Engineer: The target is a Panacea domain-containing protein from Clostridia, possibly just one domain of it: MYKVLDVARYIINYSNKHKQMITNLKLQKILYFVQADFLVNRGEPCFKESIEAWDFGPVVPDVYHEYKKYGSRALPYIKEYIDFRENIWDSKVRSYDENTISIKDREMINEMIDSCSKYSAGALVEITHNQSPWIESYKSGWNNVIENDKIREFFKR

The starting design is a 65-residue minibinder: MKLSKAVQMFVKEMRELVRNGEITLSQLKHQFKFFFRMSAKTLTKEEVEYLEKVEEELIEEVKRQ

This is the structural model for those sequences.
Amino acid sequence: MYKVLDVARYIINYSNKHKQMITNLKLQKILYFVQADFLVNRGEPCFKESIEAWDFGPVVPDVYHEYKKYGSRALPYIKEYIDFRENIWDSKVRSYDENTISIKDREMINEMIDSCSKYSAGALVEITHNQSPWIESYKSGWNNVIENDKIREFFKR
Amino acid sequence: MKLSKAVQMFVKEMRELVRNGEITLSQLKHQFKFFFRMSAKTLTKEEVEYLEKVEEELIEEVKRQ
């Protein structure tokens, strides 16, 4: 189980290397579908952070806030980032390392990135708006957690 | 015919990719399979039939390119 920001950086950098446009909004939808894929096919979540039901579909708040400075613009390749550790004295600038994500897990994440690449962020939002995990969790003016069990139950065969 | 916004946007976007030559036959088939996988529990019978018809039309259009 990964930190979601490690997964997010992997998705951003894969998309940039493959010349697939990635925005904050689209990143959130890809993270949601990656989590769903892991819950169904690995029996465990990809990342430990919660997904919340926002107006524009499922969102991981830490990832949204990290990249909101880009607004609706494409997210650039990430060469370096600040790694905030539990012990703040160990926080430092780190170089991006794709090996943070295992080869087995990259294959699964790559397939999802490529599958979503032909969709606009808006189309992905509309898909999530029709699905019970978001519908049952969403309440206007609230940021309710979308429970992993709801996600797994909806996407399982 | 009553189509959800998700189906309408998906079809519009696939038609644009095909029209512009921006999608291969293999990718097109994959995109419909992916859409069905993500949407199976939410699609009406009418929507499934519509999507199957649209997929057939777009496959033939790509083959002519």
């Amino acid at each position: 189980m990964y930190k979601v920001l490690d997964v997010a950086r992997y998705i951003i950098n894969y998309s940039n290397k493959h010349k697939q446009m990635i925005t904050n909004l689209k990143l959130q939808k890809i993270l949601y579908f990656v989590q769903a894929d892991f819950l169904v096919n690995r029996g465990e979540p990809c990342f430990k952070e919660s997904i919340e039901a926002w107006d524009f579909g499922p969102v991981v708040p830490d990832v949204y806030h990290e990249y909101k400075k880009y607004g609706s613009r494409a997210l650039p390749y990430i060469k370096e980032y600040i790694d905030f550790r539990e012990n703040i004295w160990d926080s430092k600038v780190r170089s991006y390392d794709e090996n943070t994500i295992s080869i087995k897990d990259r294959e699964m994440i790559n397939e999802m990135i490529d599958s979503c690449s032909k969709y606009s962020a808006g189309a992905l939002v509309e898909i999530t708006h029709n699905q019970s995990p978001w519908i049952e969790s969403y309440k206007s003016g609230w940021n309710n957690v979308i429970e992993n069990d709801k996600i797994r139950e909806f996407f399982k065969r | 015919m009553k189509l959800s916004k998700a189906v309408q946007m998906f079809v519009k976007e696939m038609r644009e990719l095909v029209r512009n030559g921006e999608i291969t036959l293999s990718q097109l088939k994959h995109q419909f399979k992916f859409f069905f996988r993500m949407s199976a529990k939410t699609l009406t019978k009418e929507e499934v039939e519509y999507l199957e018809k649209v997929e057939e039309e777009l496959i033939e259009e790509v083959k002519r390119q």

How does it sit?

Analyst: Every structure and every change in binding here is predicted, not measured. The binder's first helix lies along the target's stretch from Lys118 to Ile127. Its second helix sets Phe34 against target Met112, Ser115, Cys116 and Tyr119, and Met38 against target Phe33 and Phe155. The following loop reaches the target's C-terminal end.

Engineer: What happens with binder swaps glutamine 27 to glutamate and alanine 40 to glutamate?

Analyst: The pair is predicted to strengthen binding, and this candidate becomes the running best. Gln27, on the second helix, only grazes target Lys118, whereas Glu27 forms a salt bridge with it. Loop position 40 has no lasting target contact either way, so the new charge pair is the likelier cause.

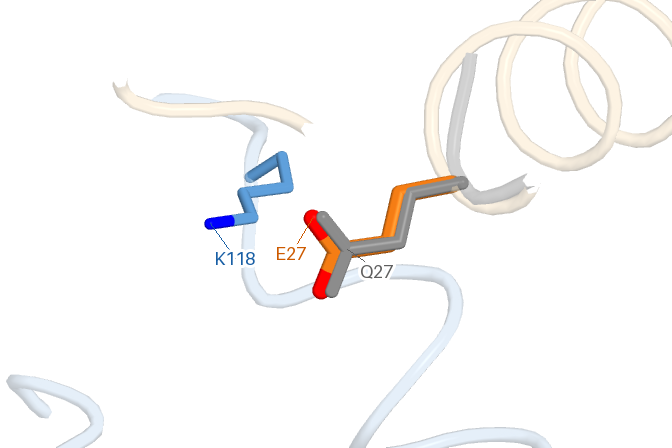
Glutamine 27 to glutamate beside target Lys118, with the old side chain gray, the new one orange and target residues blue. Each close-up shows one of several predicted models, with close polar atoms joined by dashes; some don't hold up in repeat predictions, and the text doesn't count them.

Engineer: And glutamate 22 to glutamine with phenylalanine 34 to lysine?

Analyst: Predicted binding weakens sharply, and no reliable pose emerges, so neither swap stays. Loop residue Glu22 hydrogen-bonds to target Lys118 through its backbone, which glutamine could also do. Lys34 looks more suspect, since it puts a charge where a ring rests on target Met112 and Tyr119.

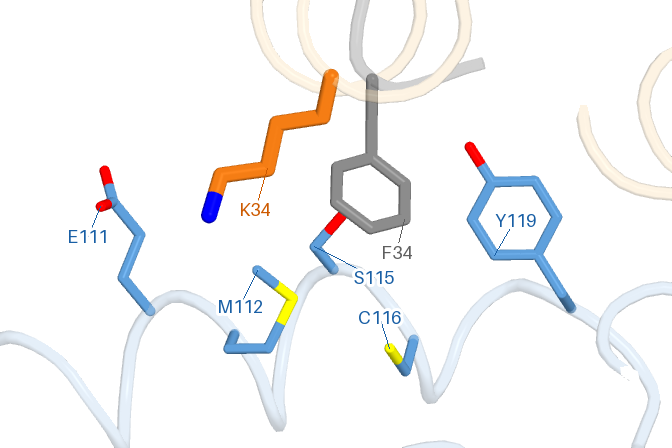
Phenylalanine 34 to lysine, with target Met112, Ser115, Cys116 and Tyr119.

Engineer: What about lysine 5 to glutamate and arginine 37 to lysine?

Analyst: They are predicted to weaken binding and are dropped. On the first helix, Glu5 still touches target Glu126 as Lys5 does, but now brings like charges together. On the second, Arg37's salt bridge to target Asp37 disappears, perhaps because lysine has less reach. Binder Thr42 also leaves target Asn130.

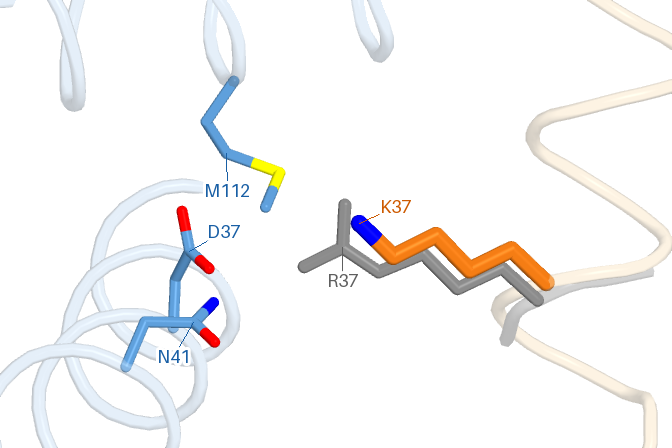
Arginine 37 to lysine, with target Asp37, Asn41 and Met112.

Engineer: How do serine 4 to asparagine and phenylalanine 34 to isoleucine fare?

Analyst: A large loss of binding is predicted, and the running best stands. Ser4, just before the first helix, only brushes target Asn130. Isoleucine keeps position 34 hydrophobic, but may not fill the space of a flat ring. With no dependable pose, that remains an inference.

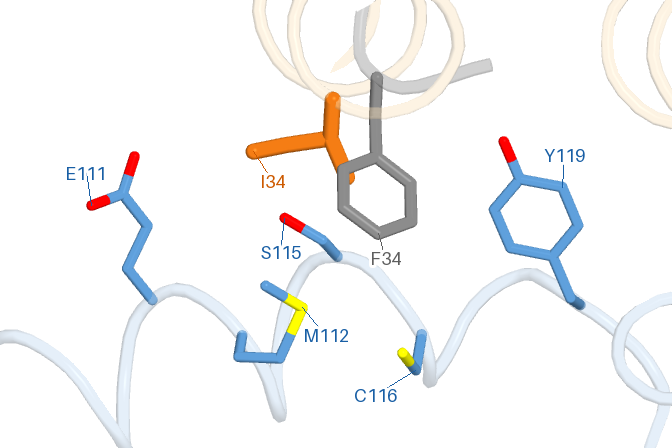
Phenylalanine 34 to isoleucine, with target Met112, Ser115, Cys116 and Tyr119.

Engineer: Suppose we take phenylalanine 35 to isoleucine and lysine 41 to arginine.

Analyst: That is predicted to weaken binding greatly, leaving the placement uncertain, so both are discarded. Phe35, on the second helix, rests against target Ile127. Loop residue Lys41 hydrogen-bonds to the backbone of target Glu153, Phe154 and Lys156. Arginine's broad tip may fit that cluster poorly, though either swap could be responsible.

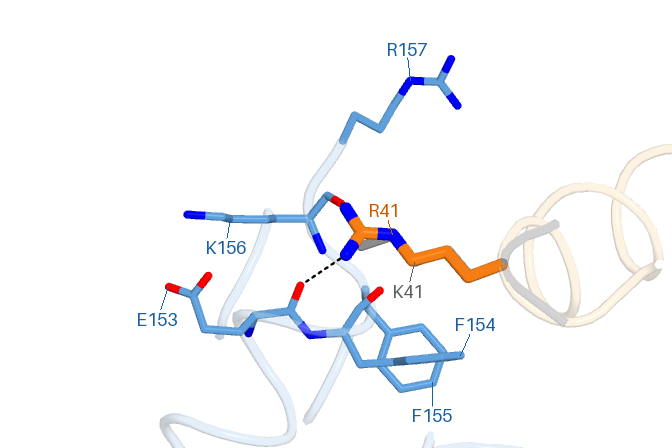
Lysine 41 to arginine, with target residues Glu153 through Arg157.

Engineer: What of alanine 6 to leucine with serine 39 to proline?

Analyst: Modelled binding falls steeply, with no trustworthy pose, and neither is kept. Ala6 nestles against target Glu126 and Ile127, where leucine may be too bulky. Ser39 scarcely reaches target Ile127, but proline lacks the backbone hydrogen a helix needs and could distort the second helix.

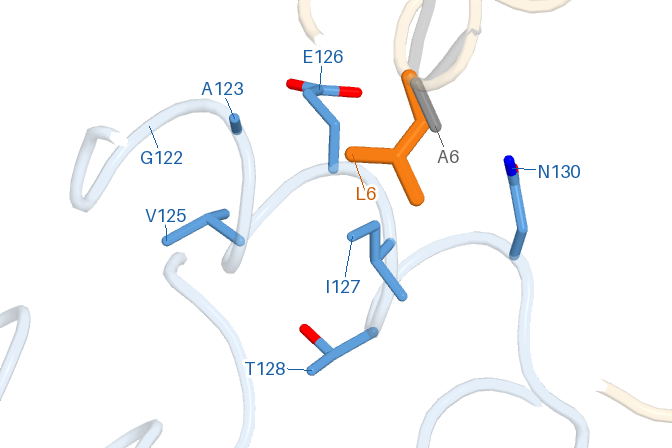
Alanine 6 to leucine, overlaid on the earlier pose, with target Ala123, Glu126 and Ile127.

Engineer: And methionine 9 to glutamate, glutamate 13 to aspartate and glutamine 31 to glutamate?

Analyst: Together they are predicted to weaken binding severely, and are set aside without a convincing pose. Met9 covers target Gly122, Ala123 and Glu126, an unwelcoming spot for an acid. Glu13 hydrogen-bonds to target Ser120, and aspartate is shorter. Gln31 hydrogen-bonds to target Ser115's backbone, probably as a donor, which charged glutamate cannot be.

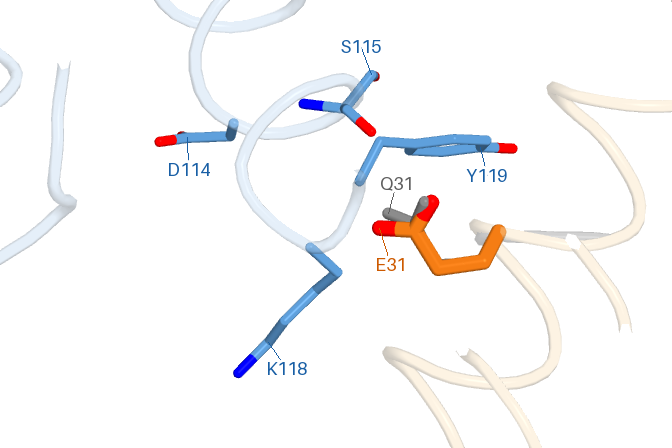
Glutamine 31 to glutamate, overlaid on the earlier pose, with target Ser115, Lys118 and Tyr119.

Engineer: How about glutamate 13 to alanine and glutamate 27 to glutamine?

Analyst: The prediction is much weaker binding and no settled pose, so both glutamates stay. Alanine cannot make Glu13's hydrogen bonds to target Ser120, and glutamine gives up the salt bridge to target Lys118. The starting design docks with Gln27, which points suspicion toward Ala13.

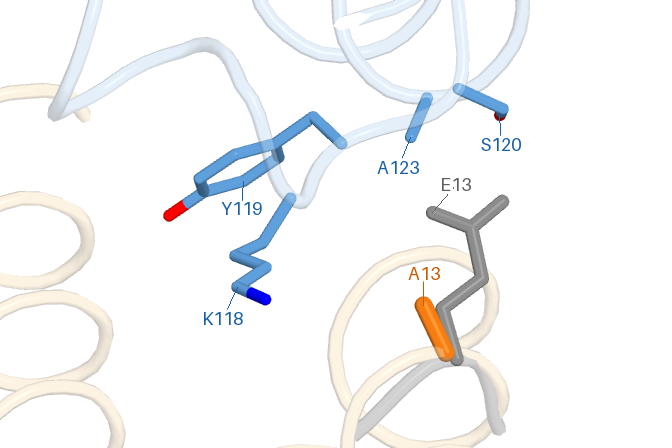
Glutamate 13 to alanine, overlaid on the earlier pose, with target Lys118, Tyr119 and Ser120.

Engineer: What do lysine 5 to glutamate, phenylalanine 10 to histidine and glutamate 13 to arginine do?

Analyst: They weaken predicted binding and are not carried forward. Glu5 again sits against target Glu126. His10 keeps Phe10's packing on target Tyr119 and adds a hydrogen bond, but Arg13 abandons target Ser120 for the backbone of Lys118. Binder Glu22 and Gln31 also lose backbone hydrogen bonds, so the new contacts apparently fail to compensate.

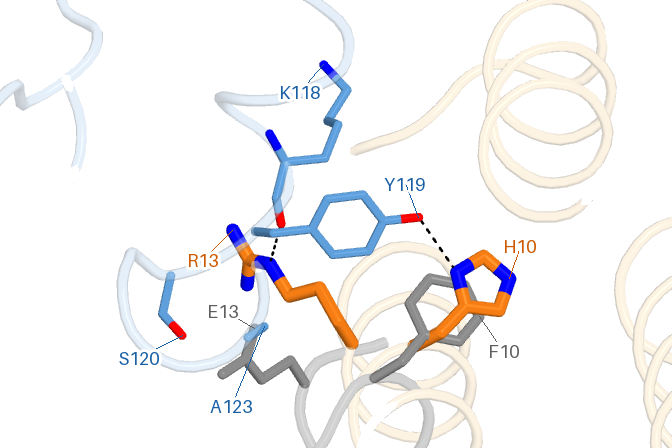
Glutamate 13 to arginine and phenylalanine 10 to histidine, with target Lys118, Tyr119 and Ser120.

Engineer: And histidine 30 to arginine, glutamine 31 to histidine and phenylalanine 35 to histidine?

Analyst: This candidate is predicted to strengthen binding and takes over as the running best. All three lie on the second helix. Arg30 trades a hydrogen bond to target Ser115 for a salt bridge to Glu111. His31 keeps glutamine's packing on target Lys118 and Tyr119, extends it to Ser115 and Cys116, and hydrogen-bonds to the backbone of Ser117 and Lys118. His35 stays on target Ile127 and gains a hydrogen bond to Tyr119.

Binder Phe34 also reaches target Phe33 and Leu124, although Glu27's salt bridge lapses. Rings that can hydrogen-bond seem to suit this partly polar surface, but no swap can be credited alone.

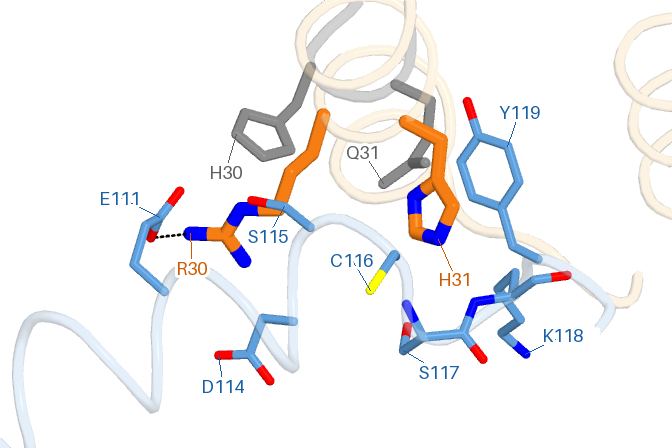
Glutamine 31 to histidine and histidine 30 to arginine, with target Glu111 and Asp114 through Tyr119.

Engineer: What about threonine 42 to valine with glutamate 52 to lysine?

Analyst: Stronger binding is predicted, making this the running best. Thr42 touches target Gln131 and Phe154, while Val42 keeps only Phe154, whose ring may prefer a nonpolar neighbor. Position 52, on the third helix, has no persistent contact before or after. Binder Glu27 regains its salt bridge and Arg30 adds one to target Asp114, though the local contacts don't explain why.

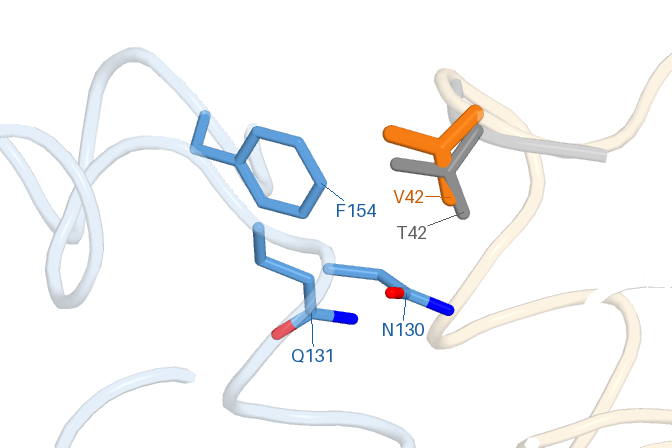
Threonine 42 to valine, with target Asn130, Gln131 and Phe154.

Engineer: How does arginine 30 to glutamate with phenylalanine 34 to asparagine turn out?

Analyst: It is predicted to weaken binding drastically and is rejected, with no credible pose. Glu30 would face the target acids Glu111 and Asp114 that arginine pairs with. Small, polar Asn34 would probably leave the hydrophobic pocket underfilled.

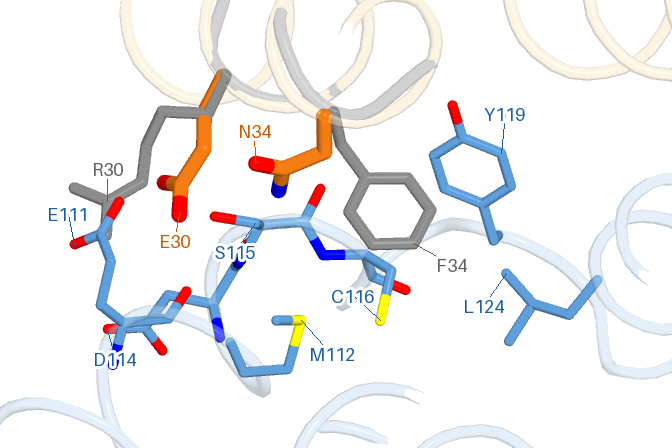
Phenylalanine 34 to asparagine and arginine 30 to glutamate, overlaid on the earlier pose, with target Glu111, Met112, Asp114 and Tyr119.

Engineer: Consider alanine 6 to serine, glutamate 22 to arginine and arginine 37 to tyrosine.

Analyst: Computed binding is far weaker and the docking uncertain, so none stays. Ser6 would bring a hydroxyl against target Ile127, and Arg22 a positive charge near target Lys118. Tyr37 replaces an arginine that now hydrogen-bonds to target Phe155's backbone. Any of these could contribute.

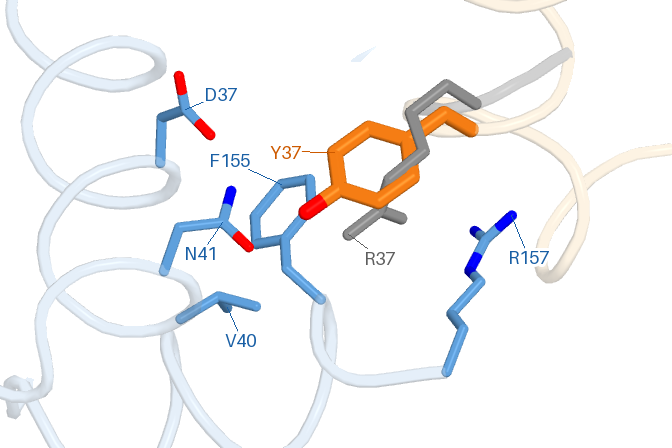
Arginine 37 to tyrosine, with target Asp37, Val40, Phe155 and Arg157.

Engineer: And alanine 6 to asparagine with glutamate 27 to aspartate?

Analyst: These are predicted to weaken binding substantially, leaving the running best unchanged. Asn6 keeps contact with target Ile127 but loses Glu126, and binder Lys5's salt bridge to Glu126 goes too. Asp27 hardly reaches target Lys118, and Arg30 loses its bridge to target Asp114. Matching charge seems insufficient without the length.

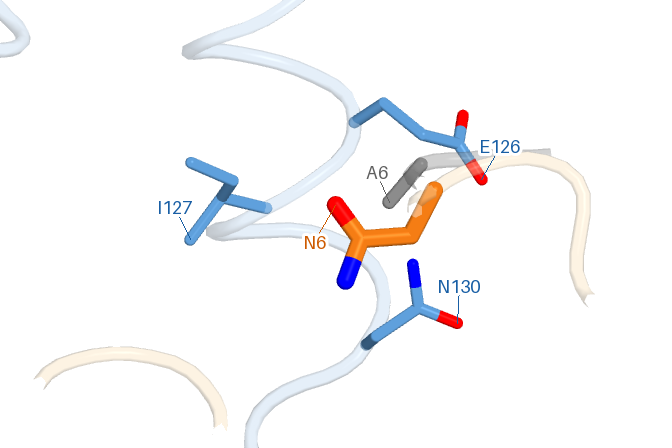
Alanine 6 to asparagine, with target Glu126, Ile127 and Asn130.

Engineer: What follows from phenylalanine 10 to leucine, glutamate 22 to proline and phenylalanine 34 to tyrosine?

Analyst: A steep drop in predicted binding, with no reliable pose, so all are dropped. Leu10 removes a ring from against target Tyr119, Pro22 could reshape the loop holding target Lys118, and Tyr34 adds a hydroxyl in the pocket beside target Phe33 and Leu124.

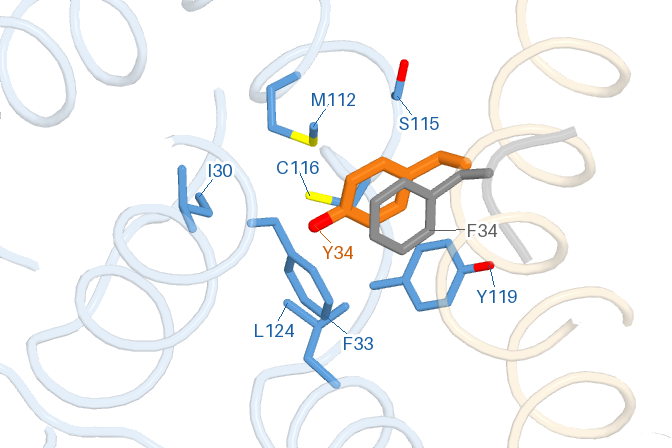
Phenylalanine 34 to tyrosine, overlaid on the earlier pose, with target Phe33, Met112, Tyr119 and Leu124.

Engineer: What about glutamate 22 to glutamine with phenylalanine 34 to tyrosine?

Analyst: This too is predicted to weaken binding greatly, yields no firm pose and is discarded. Glutamine could keep the backbone bond to target Lys118, which suggests the pocket dislikes even an added hydroxyl. Yet Gln22 never appears without a swap at 34, so losing its charge may also matter.

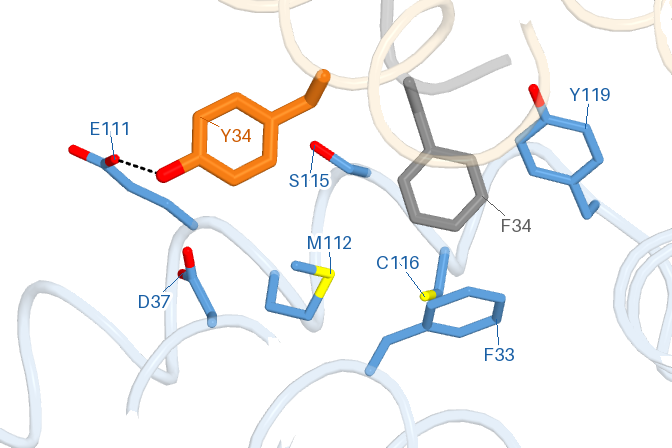
Phenylalanine 34 to tyrosine, with target Phe33, Asp37, Met112 and Tyr119.

Engineer: And methionine 9 to lysine with histidine 31 to serine?

Analyst: Binding is expected to be much weaker, and the pose is unresolved, so neither is adopted. Lys9 would put a charge over target Gly122 and Ala123, where methionine lies. Serine is probably too small to reproduce His31's packing and hydrogen bonds from target Ser115 to Tyr119.

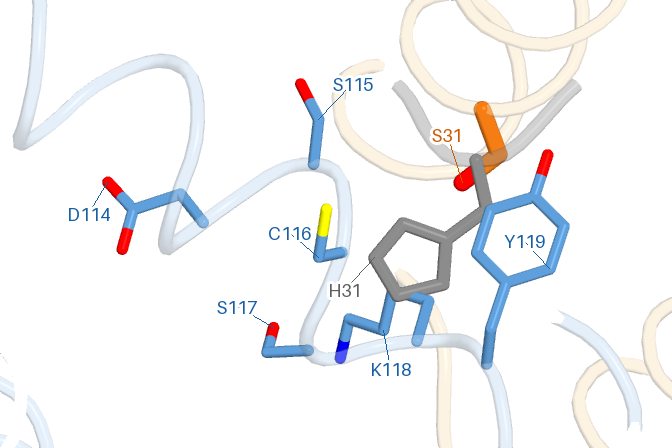
Histidine 31 to serine, with target residues Asp114 through Tyr119.

Engineer: How do glutamate 13 to aspartate and lysine 41 to alanine fare?

Analyst: They are predicted to weaken binding by a wide margin and are not kept. Asp13 still hydrogen-bonds to target Ser120's side chain but no longer to its backbone. Ala41 still touches target Phe154 but loses lysine's backbone partners there and at Glu153 and Lys156. Both shorter side chains seem to fall short.

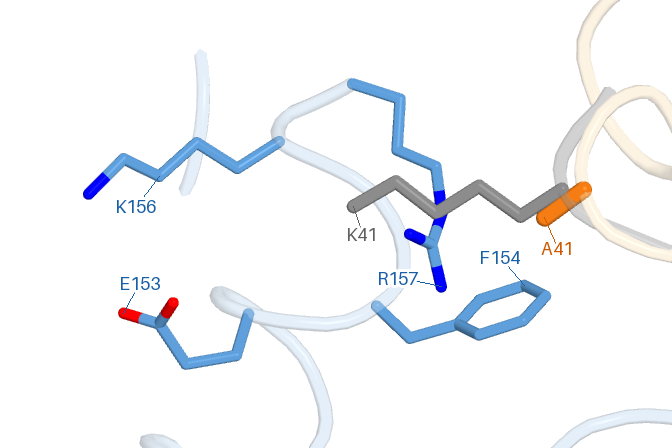
Lysine 41 to alanine, with target Glu153, Phe154, Lys156 and Arg157.

Engineer: Which design comes out best overall?

Analyst: The one carrying Glu27, Arg30, His31, His35, Glu40, Val42 and Lys52: MKLSKAVQMFVKEMRELVRNGEITLSELKRHFKFHFRMSEKVLTKEEVEYLKKVEEELIEEVKRQ

It is predicted to bind far more strongly than the start, with a confidently modelled interface.

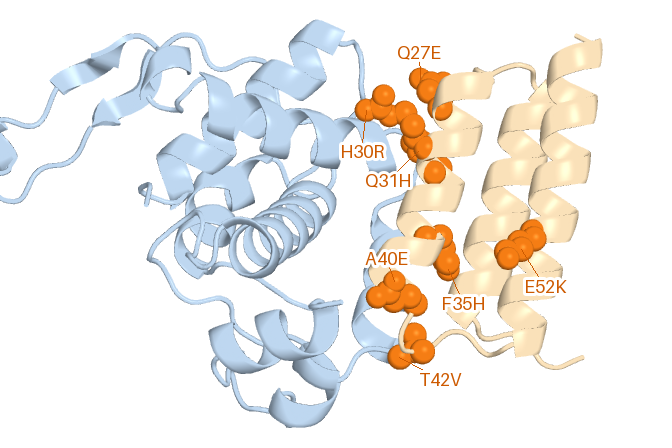
The whole final complex, with the target pale blue, the binder pale orange and side chains that differ from the start as orange spheres.

Engineer: So what does this target want from a binder?

Analyst: The predictions favor a nonpolar core: Phe34 in the pocket around target Met112, Tyr119 and Leu124, flanked by Met38 and Phe10, with small Ala6 and Met9 against the target's Gly122 to Ile127 helix. They favor hydrogen-bonding rings at 31 and 35, and Val42 against target Phe154.

Around that core, they favor long, complementary side chains: Lys5 for target Glu126, Glu13 for Ser120, Glu27 for Lys118, Arg30 for Glu111 and Asp114, and Arg37 and Lys41 for the target's C-terminal backbone. They disfavor replacing Phe34 or Ala6, putting charge at 9, shortening those long side chains or pairing like charges. Since every swap comes with others, each preference is an inference.